Designing a minibinder for a bacterial protein-tyrosine-phosphatase

The target is a bacterial protein-tyrosine-phosphatase.

Target sequence: MTFSVLMVCTGNICRSPMAEGFLRHRLPPFLQSEVTVRSAGTHGLHGNRAEPLAVRAASAHGVDISDHRARILDASLIRSADLVLAMERYHLDKINDLLFFRCKYALLLGKFDERREIPEIEDPYGLAFDAYQTCANEITACMPGLIDYIRQKVRAKSS

Starting minibinder: GPSSSRKERREELLEEFKKQFKEAYAEFRKARRRYRRRRRRRRRRNDDVNNNDDGDHDDDDDDDDDAEREYERARELLELLFELHQLLLKQHHQ

Modelled complex:
């Protein structure tokens, strides 16, 4: 049984596919067999590929998300996850609504970048490539803190 | 055959709803940004205690009401379009 991480944004075509790919890419080898990463959208555009500019921005970070297919967030996905990572407070509200109670393991991804004043990661959808680059950079900046947190959680689970 | 044509029509309708959702989402984001900017301005005005402003207050209040209504309408359209998308997905699996 692995430690399951679920990335959540609105459409599951920009932010959460990049976050899924970036985390999977950066997990150290000893965690790769112990951690699974998926993504979904509160208003997931079922079956859609990631937006072309998101694919391009991810590729600039060495990550291929071209095989991604969007999915709709539901309570089953939330309950099956050990950690849920949202981009905005709006997403946390939708997660709680789907469960009909406060999800204690749902956090803002931006929390894991200690330099951020505002932990929300803005949606680049409908904007120019620079916005996608900024978004990808912001998500990448969260990965060291997130990986350390996951490592601690995986270690505690095995104790 | 006819089942192939129906599958094609359903896929076209699903893609049309997704297109409409994306367009509504872009408008929702514009409305949300406008609403959030108006709320920040209102907060700053309230923090500037004892302003004696006779003439300009009505224009700002009207803009705040319009921005809130625009945001609410955009959000409602977005949710309606998404519900239709989910309903069409259910019919696709039947």
């Amino acid at each position: 049984m692995t430690f399951s991480v679920l990335m959540v944004c609105t459409g599951n075509i920009c932010r959460s596919p990049m976050a899924e790919g970036f985390l999977r890419h950066r997990l150290p080898p000893f965690l790769q067999s112990e951690v699974t990463v998926r993504s979904a959208g509160t208003h997931g555009l079922h079956g859609n590929r990631a937006e072309p500019l998101a694919v391009r921005a991810a590729s600039a970070h060495g990550v291929d998300i071209s095989d991604h297919r969007a999915r709709i967030l539901d309570a089953s996905l939330i309950r099956s996850a050990d950690l849920v990572l949202a981009m905005e407070r709006y997403h946390l509200d939708k997660i709680n609504d789907l469960l009909f109670f406060r999800c204690k393991y749902a956090l803002l991804l931006g929390k894991f970048d200690e330099r951020r004043e505002i932990p929300e990661i803005e949606d680049p959808y409908g904007l120019a490539f620079d916005a996608y680059q900024t978004c990808a950079n912001e998500i990448t900046a969260c990965m060291p803190g997130l990986i350390d947190y996951i490592r601690q959680k995986v270690r505690a689970k095995s104790s | 055959g006819p089942s192939s044509s129906r599958k094609e029509r359903r896929e076209e309708l699903l893609e049309e709803f997704k297109k409409q959702f994306k367009e509504a989402y872009a408008e929702f984001r514009k409305a949300r940004r406008r609403y959030r900017r108006r709320r920040r301005r209102r907060r700053r005005r309230n923090d500037d205690v004892n302003n004696n402003d006779d003439g300009d207050h009505d224009d700002d209040d009207d803009d705040d009401d319009d921005a809130e209504r625009e945001y609410e309408r955009a959000r409602e359209l977005l949710e309606l379009l998404f519900e239709l998308h989910q309903l069409l997905l259910k019919q696709h699996h039947q």

All structures here are computer models of target and binder together, and all outcomes are predictions from them, not measurements.

1. The first variant has methionine in place of Phe82, which lies on the binder's second helix against the target's His43 and Ile72. (Throughout, substituted residues are the binder's, and the residues they contact are the target's.) The substitution is predicted to destabilize the complex greatly. The model cannot place this variant reliably, so its contacts are unknown, but a flexible chain may be a poor replacement for a flat ring. The starting design remains the current lead.

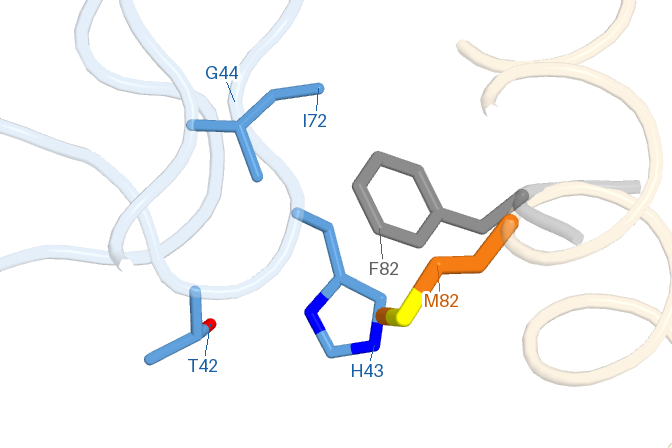
Methionine (orange) in place of Phe82 (gray), laid onto the earlier design's pose, with the target's Thr42, His43, Gly44 and Ile72 in blue. Dashes in these pictures mark polar contacts in a single prediction; only those that persist from model to model count as bonds in the text.

2. On the first helix, valine goes in place of Ala26, which has no lasting contact with the target. This variant is predicted to bind better and becomes the current lead. Val26 reaches the target's Tyr125, probably burying more nonpolar surface, although the binder's Arg29 stops packing against Asp123.

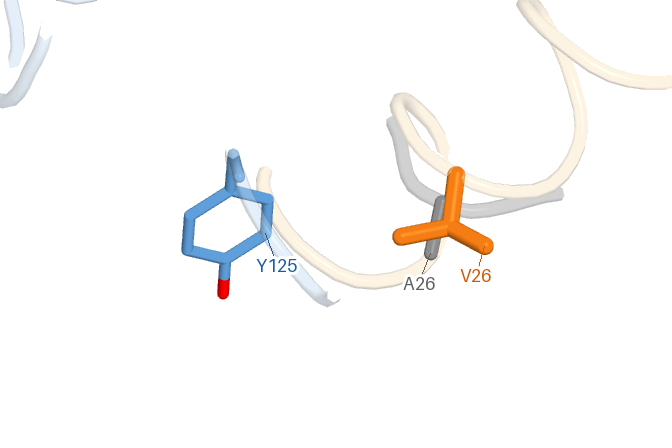
Valine in place of Ala26, with the target's Tyr125.

3. This variant has tyrosine in place of Phe21, glutamine in place of Arg32, arginine in place of Glu79 and histidine in place of Phe82. In the lead, Phe21 touches His43 and Leu45, Arg32 pairs with Glu88, Glu79 hydrogen-bonds to His43 and pairs with Lys94, and Phe82 touches His43 and Ile72. The set is predicted to bind worse. His82 keeps its partners, but Tyr21 leaves His43 and both salt bridges disappear, which may outweigh the contacts gained elsewhere.

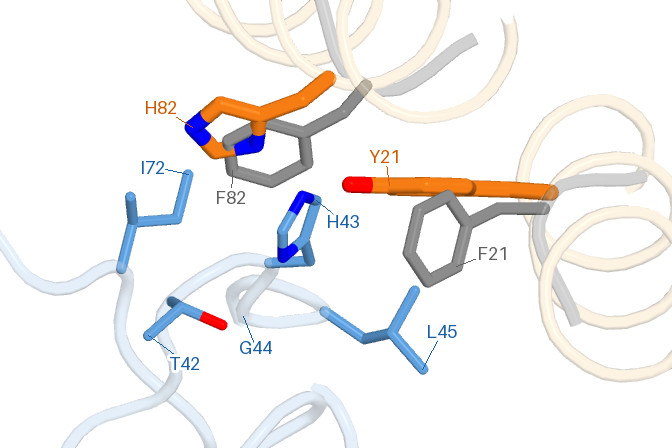
Histidine in place of Phe82 and tyrosine in place of Phe21, with the target's His43, Leu45 and Ile72.

4. Serine in place of Glu79 alters only the partner of the target's His43 and Lys94. It is predicted to destabilize the complex. Ser79 holds neither residue, presumably because it is too short and carries no charge.

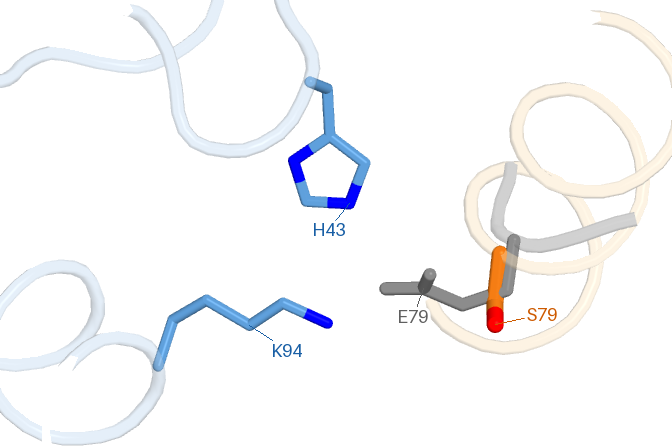
Serine in place of Glu79, with the target's His43 and Lys94.

5. Next come isoleucine in place of Phe21, phenylalanine in place of Arg29 and serine in place of Arg32. Phe21 rests on His43 and Leu45, Arg29 hydrogen-bonds to the backbone of Asp123 and Tyr125, and Arg32 pairs with Glu88. Together they are predicted to bind worse. Ile21 keeps only Leu45, Phe29 lies against Asp123, and Ser32 loses contact. The missing polar bonds may explain the result, but no substitution can be singled out.

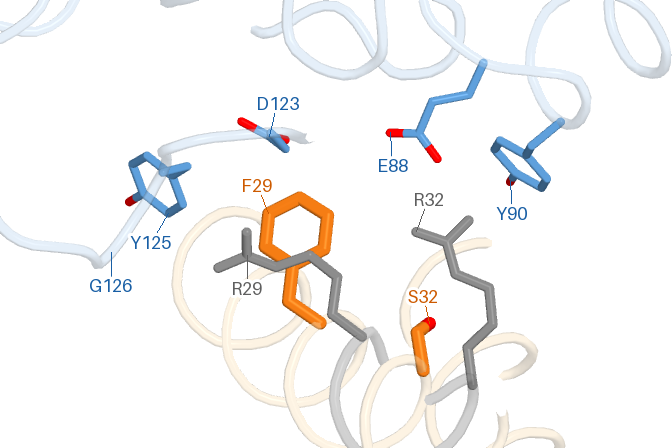
Phenylalanine in place of Arg29 and serine in place of Arg32, with the target's Glu88, Asp123 and Tyr125.

6. Tryptophan goes in place of Tyr25, which touches Thr10, Asp123 and Tyr125 and hydrogen-bonds to Asp123. Predicted binding is essentially unchanged, and the lead stays. Trp25 keeps those contacts and adds Gly11, Ile13 and Leu45. However, the binder's Lys22 loses its salt bridge with Glu51 and Arg29 its bond to Asp123, so gains and losses may cancel.

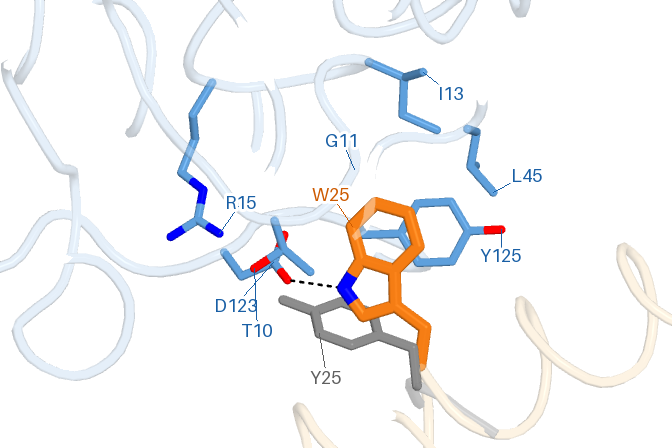
Tryptophan in place of Tyr25, with the target's Thr10, Gly11, Ile13, Leu45, Asp123 and Tyr125.

7. This variant combines tyrosine in place of Phe21, arginine in place of Glu79, leucine in place of His85 and glutamate in place of Gln86. Phe21 touches His43 and Leu45, Glu79 holds His43 and Lys94, and His85 and Gln86 only graze the target. The combination is predicted to bind much worse. Tyr21 keeps its partners, and Leu85 and Glu86 remain peripheral. The clearest loss is at Arg79, which makes no stable contact and may be repelled by Lys94.

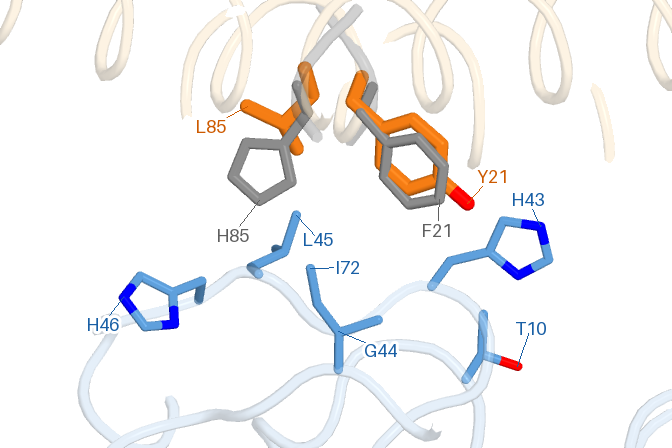
Tyrosine in place of Phe21 and leucine in place of His85, with the target's His43, Gly44, Leu45, His46 and Ile72.

8. Phenylalanine goes in place of Lys22, which lies along Leu45 and Tyr125 and pairs with Glu51. A large destabilization of the complex is predicted. Phe22 keeps the packing and adds Ile13, but it cannot form a salt bridge, and the binder's Lys18 loses its bond to the His46 backbone. Variant 6 lost the same salt bridge at no net cost, so the disturbance to Lys18 may matter too.

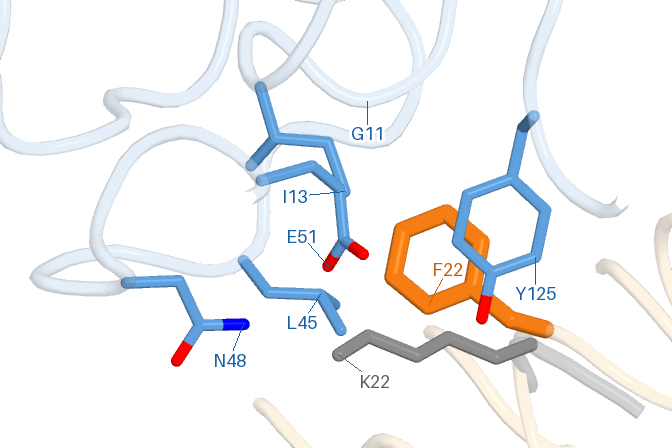
Phenylalanine in place of Lys22, with the target's Ile13, Leu45, Glu51 and Tyr125.

9. Here we have isoleucine in place of Phe21, phenylalanine in place of Tyr25, arginine in place of Asp47 and aspartate in place of Glu79. Phe21 touches His43 and Leu45; Tyr25 touches Thr10 and Tyr125 and bonds to Asp123; Asp47 has no partner; Glu79 holds His43 and Lys94. The set is predicted to stabilize the complex and becomes the current lead. Phe25 trades Asp123 for Gly11 and Leu45, Ile21 keeps Leu45, Asp79 preserves both polar links, and Arg47 stays off the target. The binder's Phe28 and Arg33 now lie against Tyr90 and Glu122, respectively. Better nonpolar packing may be responsible, though the credit cannot be divided.

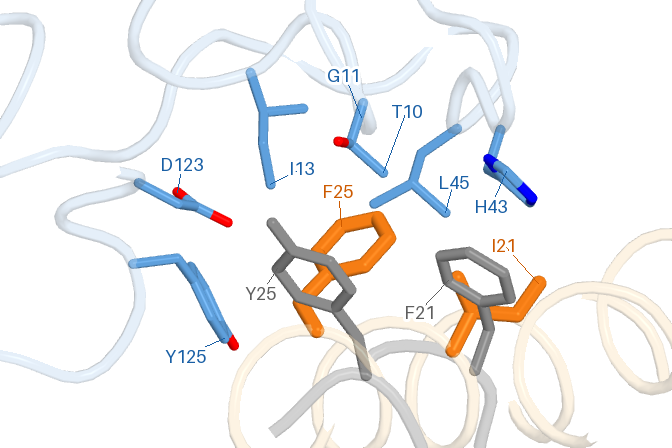
Phenylalanine in place of Tyr25 and isoleucine in place of Phe21, with the target's Thr10, Gly11, His43, Leu45, Asp123 and Tyr125.

10. This variant has phenylalanine in place of Arg29, glutamate in place of Gly55 and tyrosine in place of His85. Arg29 bonds to the backbone of Asp123 and Tyr125 and touches Leu127, while the other two have no stable partners. It is predicted to bind better and takes over as the current lead. Phe29 covers Thr10, Asp123 and Tyr125, Tyr85 bonds to the His46 backbone, and Glu55 stays off the target. The binder's Asp79 and Arg33 lose their salt bridges. Phe29 packs more broadly than in variant 5, suggesting that its value depends on its neighbors.

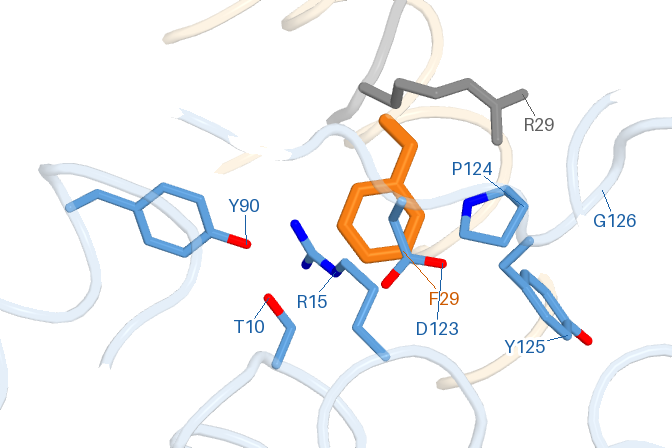
Phenylalanine in place of Arg29, with the target's Thr10, Asp123 and Tyr125.

11. Now we take methionine in place of Lys18, tyrosine in place of Phe29, phenylalanine in place of Leu78 and asparagine in place of Asp79. Lys18 touches Leu45 and bonds to Asn48 and the His46 backbone, Phe29 covers Thr10, Asp123 and Tyr125, and Leu78 and Asp79 meet His43. Much worse binding is predicted. Phe78 and Asn79 keep His43, and Tyr29 bonds to Thr10 and Asp123 but leaves Tyr125. Met18 retains only Leu45, while the binder's Lys22 releases Glu51 and Tyr125. Loosening around these two lysine positions is a plausible cause.

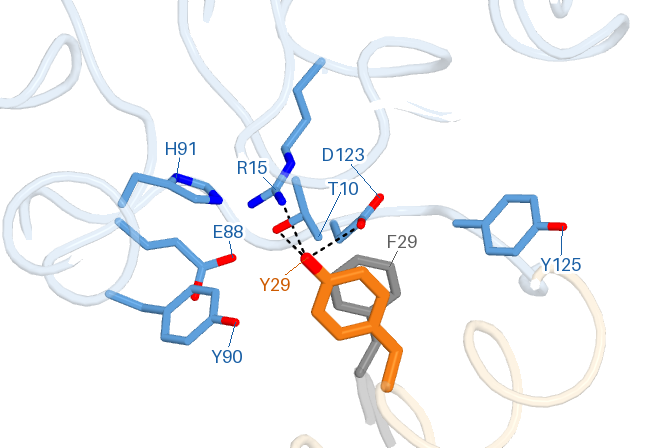
Tyrosine in place of Phe29, with the target's Thr10, Asp123 and Tyr125.

12. Alanine goes in place of Lys30, which has no stable partner on the target. The predicted stability of the complex is about the same, and the lead is kept. Ala30 also makes no contact, which probably explains the tolerance, although the binder's Lys18 stops packing against Asn48.

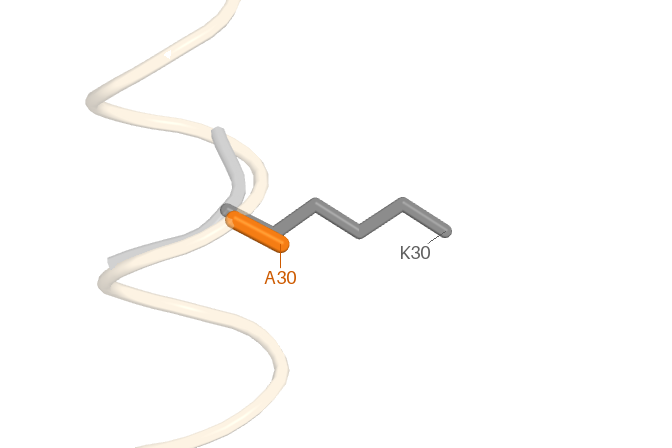
Alanine in place of Lys30, with no target residue close enough to draw.

13. This variant carries isoleucine in place of Phe29, tyrosine in place of Arg33 and glutamine in place of Phe82. Phe29 covers Thr10, Asp123 and Tyr125; Arg33 touches Glu122 and Leu127; Phe82 spans Thr42, His43, Gly44 and Ile72. These changes are predicted to destabilize the complex. Ile29 keeps only Asp123, Tyr33 loses contact, and Gln82 touches His43 and bonds to the Gly44 backbone. That bond probably cannot repay the packing lost at all three sites.

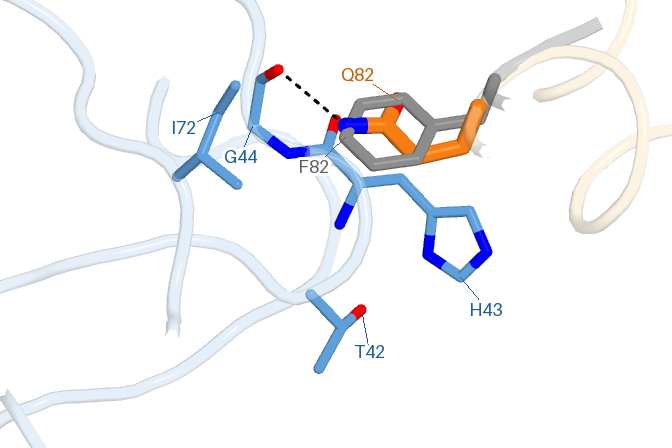
Glutamine in place of Phe82, with the target's Thr42, His43, Gly44 and Ile72.

14. Consider aspartate in place of Lys18, isoleucine in place of Arg33 and alanine in place of Arg40. Lys18 holds Leu45, His46 and Asn48, Arg33 touches Glu122 and Leu127, and Arg40 touches Ile118. The variant is predicted to bind far worse. Asp18 keeps only a bond to Asn48, and Ile33 and Ala40 fall out of contact. All three are shorter and lack positive charge, which likely suits this rather acidic surface poorly.

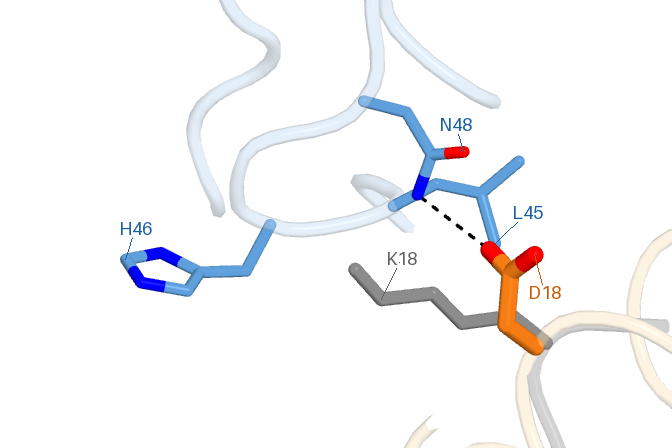
Aspartate in place of Lys18, with the target's Leu45, His46 and Asn48.

15. This variant has valine in place of Arg33, alanine in place of Arg36, phenylalanine in place of Leu78 and phenylalanine in place of Leu89. Arg33 touches Glu122 and Leu127, Arg36 pairs with Glu120 and Glu122, Leu78 touches His43, and Leu89 touches His46. The complex is predicted to be strongly destabilized. Phe78 adds Thr10 and Phe89 adds Ile72, but Val33 and Ala36 lose the target. Abandoning the acidic loop probably costs more than the rings gain.

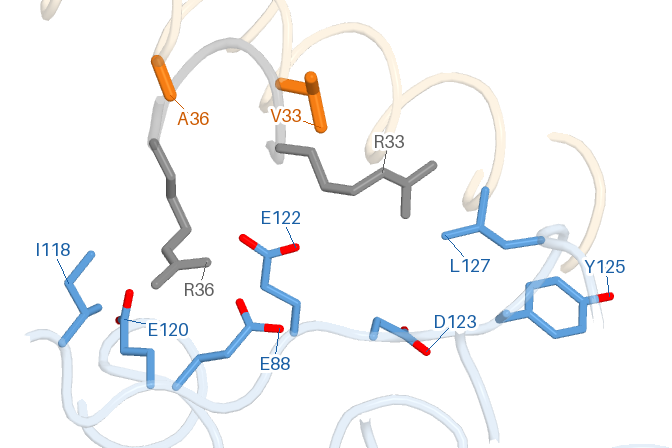
Alanine in place of Arg36 and valine in place of Arg33, with the target's Glu120, Glu122 and Leu127.

16. Here tyrosine goes in place of Phe25, leucine in place of Phe29, tyrosine in place of Asp79 and isoleucine in place of Leu89. Phe25 touches Thr10, Gly11, His43, Leu45 and Tyr125; Phe29 covers Thr10, Asp123 and Tyr125; Asp79 bonds to His43; Leu89 touches His46. The result is predicted to bind much worse. Tyr25 bonds to Asp123 but leaves Gly11, His43 and Leu45. Leu29 loses Thr10, Tyr79 touches His43 without bonding, and Ile89 only brushes Ile72. The damage is probably shared.

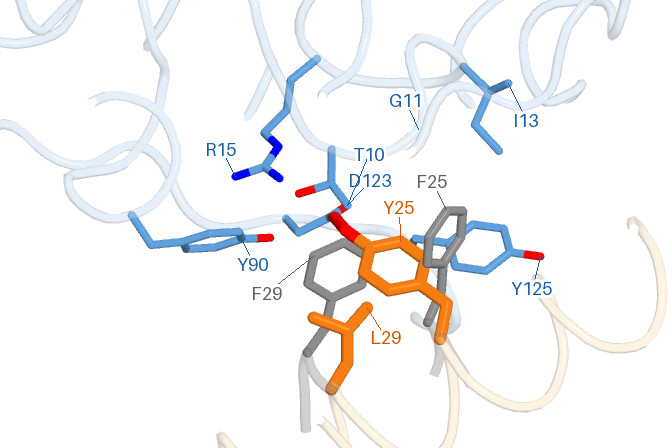
Tyrosine in place of Phe25 and leucine in place of Phe29, with the target's Thr10, Gly11, Asp123 and Tyr125.

The best design overall is variant 10, which carries forward the substitutions of variants 2 and 9. It is predicted to bind far better than the starting design, and its interface is modeled with confidence.

Final sequence: GPSSSRKERREELLEEFKKQIKEAFVEFFKARRRYRRRRRRRRRRNRDVNNNDDEDHDDDDDDDDDAEREYERARELLDLLFELYQLLLKQHHQ

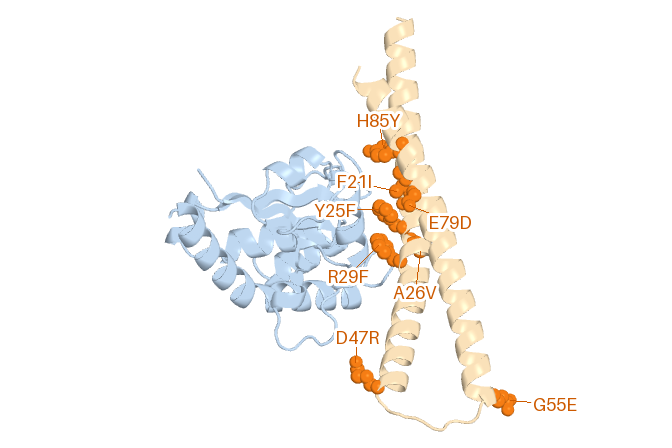
The final complex, with the target in pale blue, the binder in pale orange and the side chains that differ from the start as orange spheres.

For this target, the predictions favor a nonpolar center on the binder's first helix. Ile21, Phe25, Val26 and Phe29 together cover the target's loops around Thr10, Leu45 and Tyr125, and Phe28 meets Tyr90. Only Val26 shows a predicted gain on its own.

Long, positive side chains are favored on either side. The binder's Lys18 bonds to His46 and Asn48, Lys22 pairs with Glu51, Arg32, Arg33 and Arg36 face Glu88, Glu120 and Glu122, and Arg40 reaches Ile118. On the second helix, the predictions favor phenylalanine at 82 over His43 and Ile72, and an acidic residue at 79 that bonds to His43. Leu78 supports the same histidine, while Tyr85 and Leu89 meet His46.

The predictions argue against replacing Phe82, losing the acid at 79, or removing the positive residues at the interface, though much of this evidence comes from combined substitutions. Extra bulk alone is not favored: a larger ring at 25 brings no predicted gain, and a ring at 22 brings a large predicted loss.